Side-chain changes in a nanobody against a C-phycocyanin linker protein

The starting design is a nanobody modelled against the C-phycocyanin linker protein of Cyanophyceae, or possibly one domain of it. Its CDR2 loop lies along an acidic helical patch, while CDR3 and part of the framework cover neighboring aromatic residues. All structures and outcomes here come from a structural model and, though likely, remain unverified predictions.

Target sequence: MVGLAEASRLGIRAFEESERVELRPNFTESDVQAVILTAYRQVMGNEHLMQRERLTSAESLLRQGEITVRDFVRALAVSELYRKKFFYGNSQVRFIELNYKHLLGRAPYDESEIAFHVDLYNEEGYEAEINSYLDSPEYLESFGENVVPYYRGFATQRGQWTVGFNRM

Starting nanobody sequence: EVQLVESGGGLVQPGGSLRLSCAASGFTVSSYVMAWFRQAPGKEREFVAESSRRGGTDYGASVVGRFTMSRDDSKNTVYLQMNSLRAEDTAVYYCAASDGYSGSAPFAYWGQGTLVTVSS

Modelled complex:
Amino acid sequence: MVGLAEASRLGIRAFEESERVELRPNFTESDVQAVILTAYRQVMGNEHLMQRERLTSAESLLRQGEITVRDFVRALAVSELYRKKFFYGNSQVRFIELNYKHLLGRAPYDESEIAFHVDLYNEEGYEAEINSYLDSPEYLESFGENVVPYYRGFATQRGQWTVGFNRM
Amino acid sequence: EVQLVESGGGLVQPGGSLRLSCAASGFTVSSYVMAWFRQAPGKEREFVAESSRRGGTDYGASVVGRFTMSRDDSKNTVYLQMNSLRAEDTAVYYCAASDGYSGSAPFAYWGQGTLVTVSS
């Protein structure tokens, strides 16, 4: 654990400088706490949640190593809190834009991505819509099982200017 | 003209059961995501259940295991079977529909609601 604890701390700092936070084998409580807070910040937009808003069962499973970070992110995105914050009060297009931001770290690139997710929600429902991001090849290639999603820079900037124009 | 009309609300004892219906006109329920919401006095509107066009269902945490949503496309109607009712389930229950393209919110069409009261 000694080398792993120091590597975890160094890895956390490197990820923070590059906006990359990862849960590695033999993680410490400090490591998993950083992952949890970063995931809340990324997915819910706020790491300062009220105690009743915390997903304590999912947090416990993550601490025990029973689920991955991707599983924890899924739990956040399917939660009632996520629906309340981002789904009920927004157009479906805006909800999809927020899902891309929160779960893939970018804006949708074009209208075809938006149309795909509109149809997916209508055909398969809310959880299918969420899972389509987390189970995508893009998610796995970018974040794998144990990296918290983060803003991915250049791809997001190129996509943003095309998103939403046709909705207006 | 889209309309959603809820029915089946009423007074029921704790532990009892009640079945709500939502009859749709002006559209076909099979073409829409259908949902149930509820609002208790002094509280925010709460998600209860939804059914995708292919019939997959999802439930709010406070009702999972006790409530079952279903739809009957031949009658253009969705149902909410509510079992093991508790005082906390007292609310006005609303049916809602989404086609993904309407309004500024995912559910653009709403019924007027039906009151469910759970008390002895």

Residues are numbered sequentially along each chain, not by an antibody scheme. The binder's R53 and R54 face the target's E123 and E124, its P106 and F107 rest against the target's F87, and its framework E44 pairs with the target's K84. Each mutant makes one substitution in the running best, initially the starting design, and is compared with it.

Problem: The binder's D58, in CDR2, forms a salt bridge with the target's R83 but also touches the like-charged E127. What does D to F at position 58 do?

Solution: It is expected to reduce affinity sharply, and the model cannot place the mutant reliably. In this design, losing the salt bridge may cost more than relieving the repulsion gains.

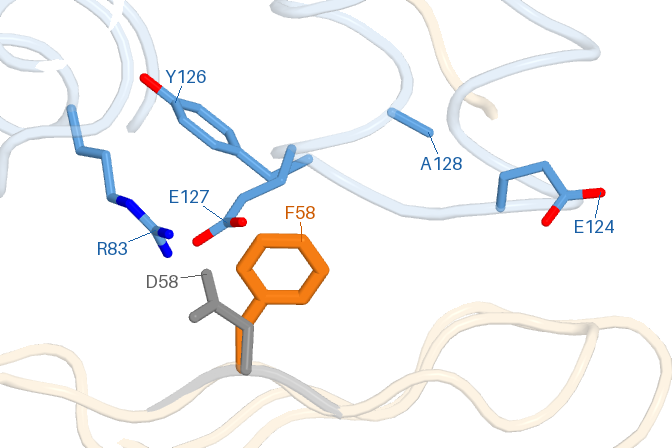
D to F at position 58, overlaid on the earlier pose near R83 and E127, with the old side chain gray, the new one orange and target residues blue. The close-ups each come from a single predicted structure, whose polar contacts are dashed; the description keeps to bonds found in a majority of the models.

Problem: In CDR3, P106 rests against the target's F87 and Y88. How does P to Y at position 106 fare?

Solution: This substitution is predicted to be deleterious, and no dependable pose emerges. Tyrosine is larger and leaves the backbone freer, so it probably loses proline's compact fit against the rings.

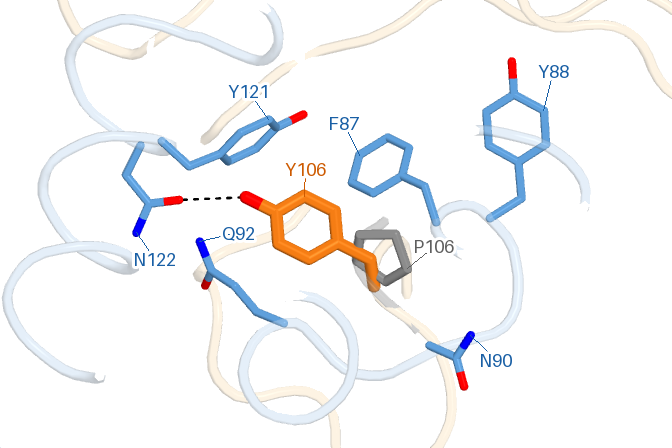
P to Y at position 106, with the target's F87 and Y88.

Problem: R54 in CDR2 forms salt bridges with the target's E123 and E124, plus a backbone hydrogen bond with E123. What follows from R to Y at position 54?

Solution: A large loss of affinity is expected, with the binder's placement uncertain. A neutral ring presumably cannot replace a positive charge beside two glutamates.

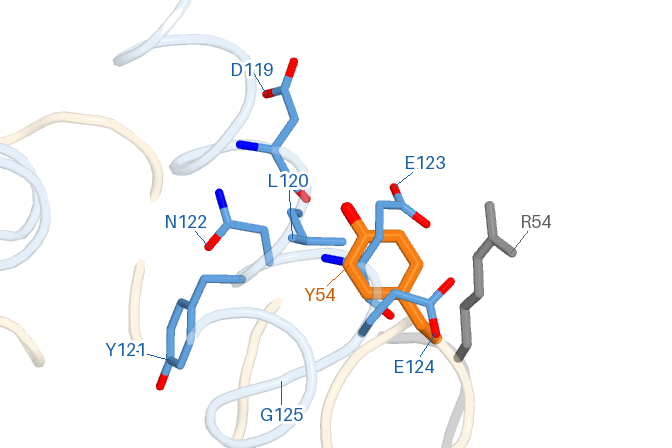
R to Y at position 54, overlaid on the earlier pose near the target's E123 and E124.

Problem: With R54 still pairing with those glutamates, what about R to L at position 54?

Solution: Leucine is predicted to be deleterious, though less so than tyrosine, and again gives no trustworthy pose. Both replacements remove the charge, which suggests that it matters here.

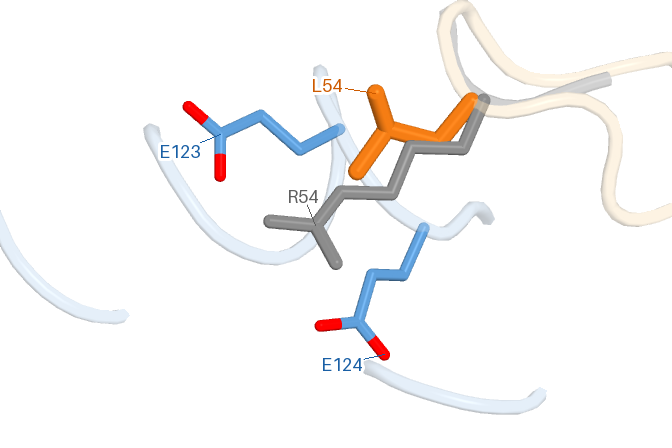
R to L at position 54, with the target's E123 and E124.

Problem: V33 in CDR1 sits against the target's Y121 and N122. What is the effect of V to R at position 33?

Solution: Affinity is expected to fall steeply, and the model settles on no clear arrangement. A long, charged side chain may not fit the space that valine fills.

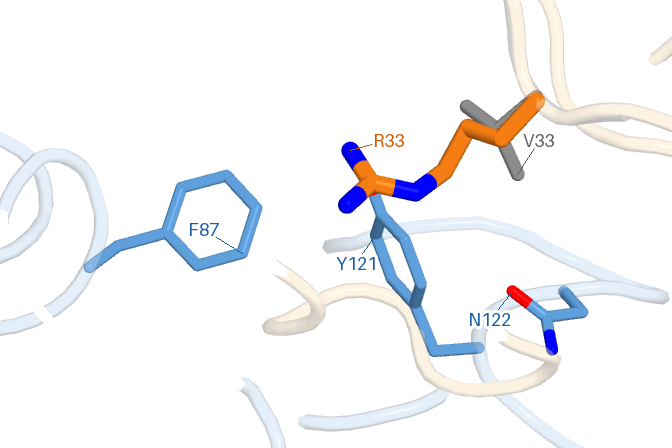
V to R at position 33, overlaid on the earlier pose near the target's F87, Y121 and N122.

Problem: S102 in CDR3 makes no consistent contact with the target. What happens with S to P at position 102?

Solution: The substitution is expected to enhance affinity, and this mutant becomes the running best. P102 nestles against the target's Q92 and V118 and makes backbone hydrogen bonds with Q92 and V93, perhaps because proline holds the loop in a suitable shape. Elsewhere, the binder's Y101 leaves V118, and its D58 trades the R83 salt bridge for hydrogen bonds to the backbone of Y126 and E127.

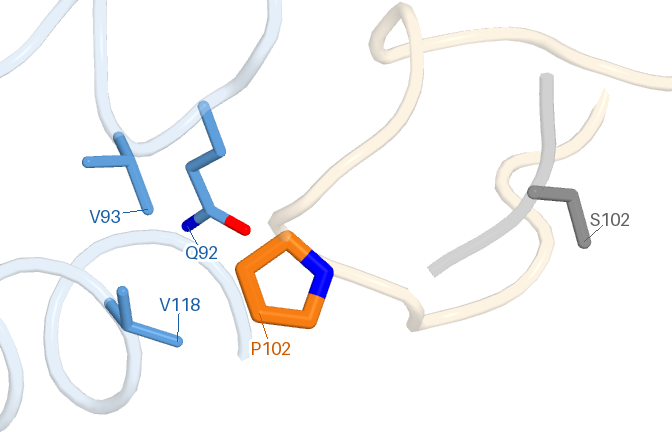
S to P at position 102, with the old binder overlaid on the new pose near the target's Q92, V93 and V118.

Problem: The binder's P106 lies against the target's F87 and Y88. How does P to F at position 106 compare?

Solution: It is predicted to be strongly deleterious, leaving the pose unresolved. Since both aromatic replacements fare poorly, bulk or lost rigidity is a likelier cause than tyrosine's hydroxyl.

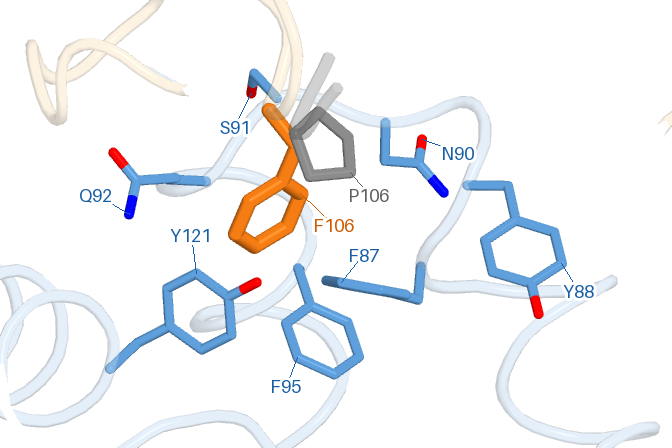
P to F at position 106, with the target's F87, Y88 and Y121.

Problem: A105 in CDR3 only grazes the target's loop residues Y88, N90 and S91. What does A to P at position 105 do?

Solution: The change is predicted to be beneficial and is carried forward. P105 leans on the target's N90. Two consecutive prolines may also stiffen CDR3, leaving it less freedom to lose on binding.

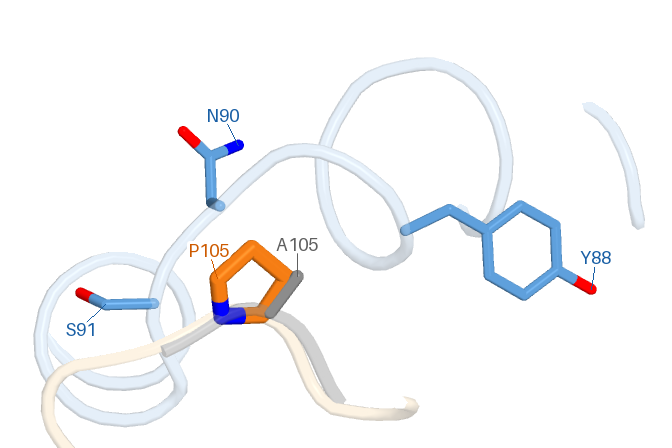
A to P at position 105, with the target's Y88, N90 and S91.

Problem: The binder's D58 now hydrogen-bonds to the backbone of the target's Y126 and E127, still close to E127's negative charge. What does D to F at position 58 do in this background?

Solution: Here it is expected to enhance affinity, and it joins the running best. F58 contacts the target's V78, R83, Y126 and E127, while the binder's E50 loses some contact with Y121. With the aspartate's salt bridge already gone, phenylalanine probably sacrifices less than before, while removing repulsion and covering more surface.

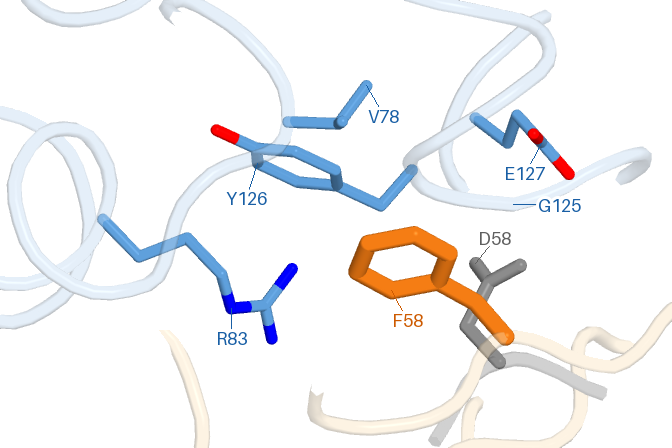
D to F at position 58, with the target's V78, R83, Y126 and E127.

Problem: G100 in CDR3 just brushes the target's Q92 and N122. What results from G to Y at position 100?

Solution: The mutant is predicted to be highly deleterious. The binder adopts a different pose, with Y100 against the target's P108, D110 and I114 and hydrogen-bonded to E111. The original arrangement may need glycine's small size or flexibility.

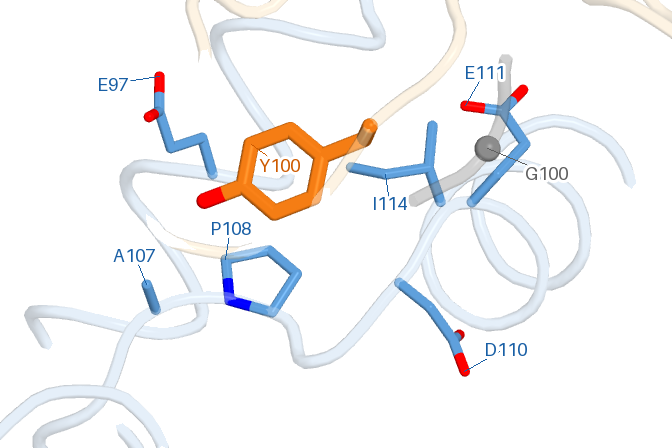
G to Y at position 100, with the old binder overlaid on the new pose near the target's P108, D110, E111 and I114.

Problem: S104 in CDR3 now has only slight contact with the target's N90, S91 and Q92. What about S to G at position 104?

Solution: This is predicted to be neutral, so serine stays. Glycine skims the same residues, while the binder's P102 gains contact with Q92 and its P105 loses contact with N90. The serine side chain seems to contribute little.

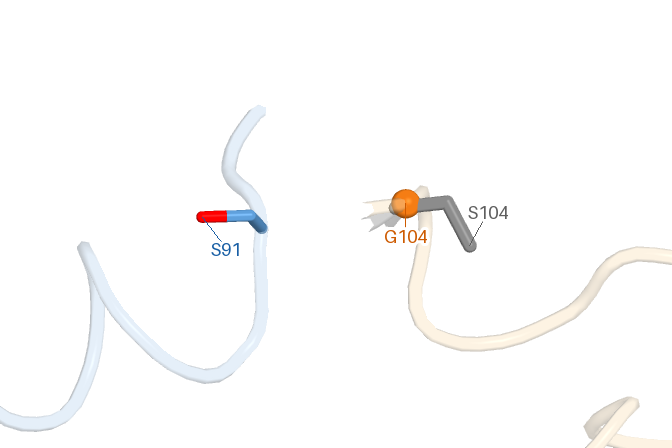
S to G at position 104, with the target's S91.

Problem: S52 in CDR2 hydrogen-bonds to the backbone of the target's E123 and touches E124. How does S to L at position 52 fare?

Solution: Leucine is expected to reduce affinity greatly, and no reliable complex is modelled. It lacks a hydroxyl for that bond and may crowd the end of the target's helix.

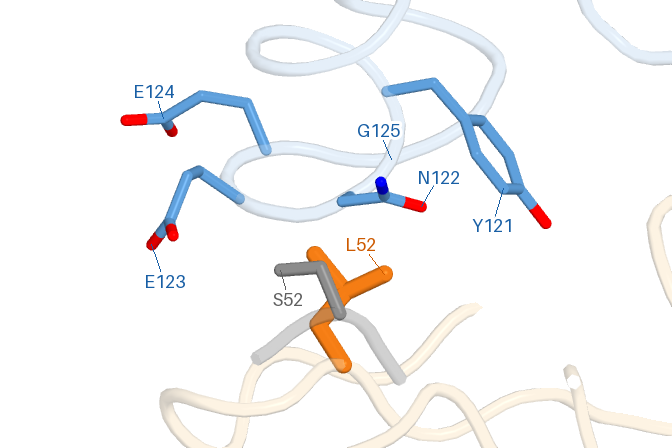
S to L at position 52, with the target's E123 and E124.

Problem: G56 in CDR2 scarcely reaches the target's E124. What follows from G to I at position 56?

Solution: Affinity is expected to rise, and the mutant becomes the running best. I56 lies against E124, plausibly covering the nonpolar stem of that side chain. The binder's E50 also regains contact with Y121, and its P102 adds contact with Q92.

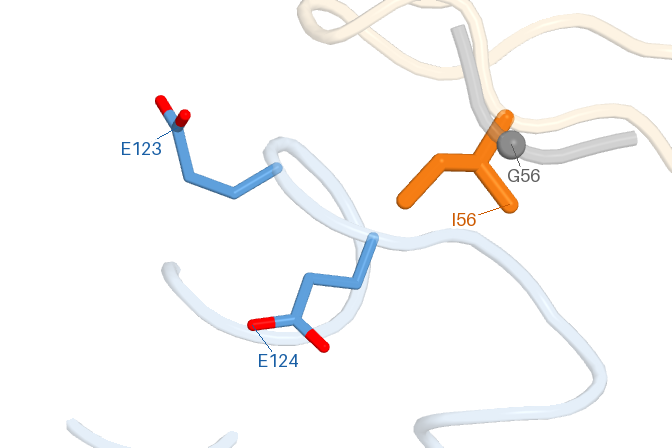
G to I at position 56, with the target's E123 and E124.

Problem: E50 in CDR2 now forms a salt bridge with the target's R83 and hydrogen-bonds to Y121 and the backbone of Y126. What does E to T at position 50 do?

Solution: The predicted effect is severely deleterious, with no convincing pose. Threonine is uncharged and probably too short to link these partners.

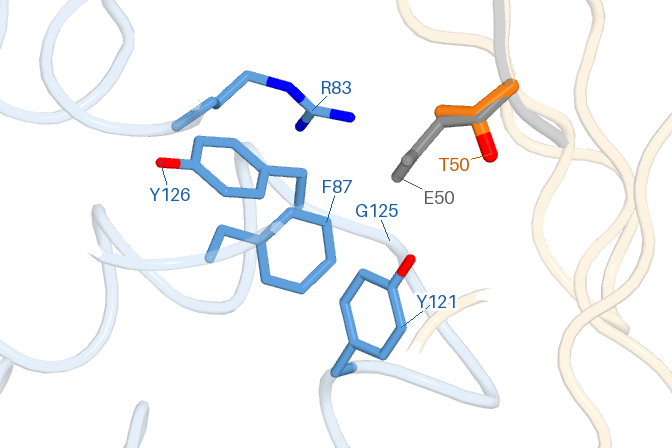
E to T at position 50, overlaid on the earlier pose near the target's R83, Y121 and Y126.

Problem: The binder's I56 rests on the target's E124. What is the effect of I to L at position 56?

Solution: It is expected to reduce affinity substantially. L56 still touches E124, so the contacts do not explain the drop. Leucine branches farther from the backbone, which may suit this loop less well.

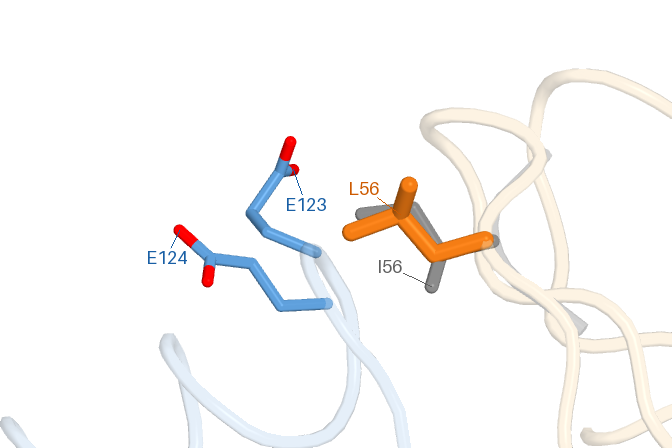
I to L at position 56, with the target's E123 and E124.

Problem: F107 in CDR3 now only lightly touches the target's F87, Y88 and Y121. What happens with F to G at position 107?

Solution: Glycine is predicted to be very deleterious, and the binder's position becomes uncertain. Such light contacts hardly account for this, so the ring may support CDR3's own shape.

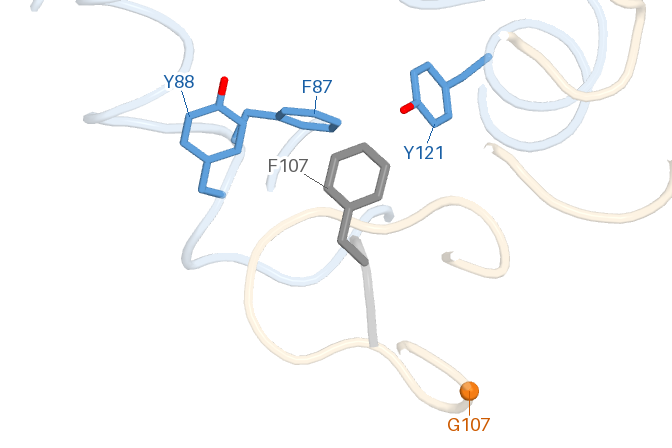
F to G at position 107, overlaid on the earlier pose near the target's F87, Y88 and Y121.

Problem: With the binder's I56 still against the target's E124, how does I to V at position 56 compare?

Solution: Valine is predicted to be neutral, and isoleucine is retained. V56 keeps the E124 contact. Both residues branch at the beta carbon, unlike leucine, suggesting that shape matters more than size here.

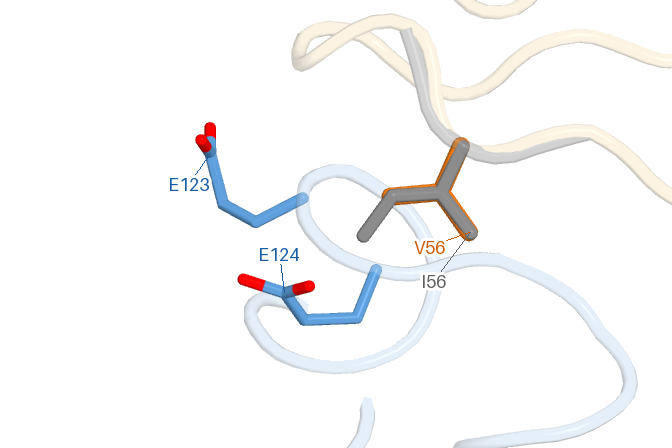
I to V at position 56, with the target's E123 and E124.

The best design overall carries G to I at position 56, D to F at position 58, S to P at position 102 and A to P at position 105. Its interface is modelled with confidence, and it is expected to bind far better than the starting design.

Final nanobody sequence: EVQLVESGGGLVQPGGSLRLSCAASGFTVSSYVMAWFRQAPGKEREFVAESSRRGITFYGASVVGRFTMSRDDSKNTVYLQMNSLRAEDTAVYYCAASDGYPGSPPFAYWGQGTLVTVSS

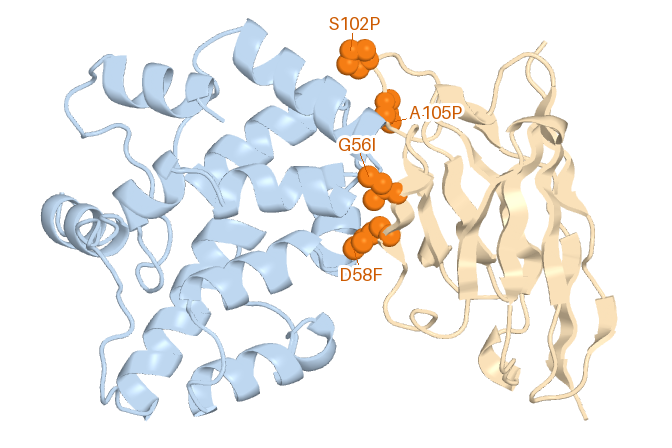
The whole final complex, with the target pale blue, the binder pale orange and the changed side chains as orange spheres.

Against the target's E123 and E124, the predictions favor arginines at binder positions 53 and 54, a small hydrogen-bonding serine at 52 and a beta-branched isoleucine or valine at 56. Around the target's R83, Y121 and Y126, they favor glutamate at 50 and a compact valine at 33. Phenylalanine at 58 is favored only in the later background, where aspartate no longer pairs with R83.

Along the target's stretch from F87 to V93, the predictions favor prolines at binder positions 102, 105 and 106, with glycine kept at 100 and phenylalanine at 107, while 104 tolerates serine or glycine. They weigh against removing the charge at 50 or 54, adding bulk at 33, 52, 100 or 106, placing leucine at 56 and stripping the ring from 107.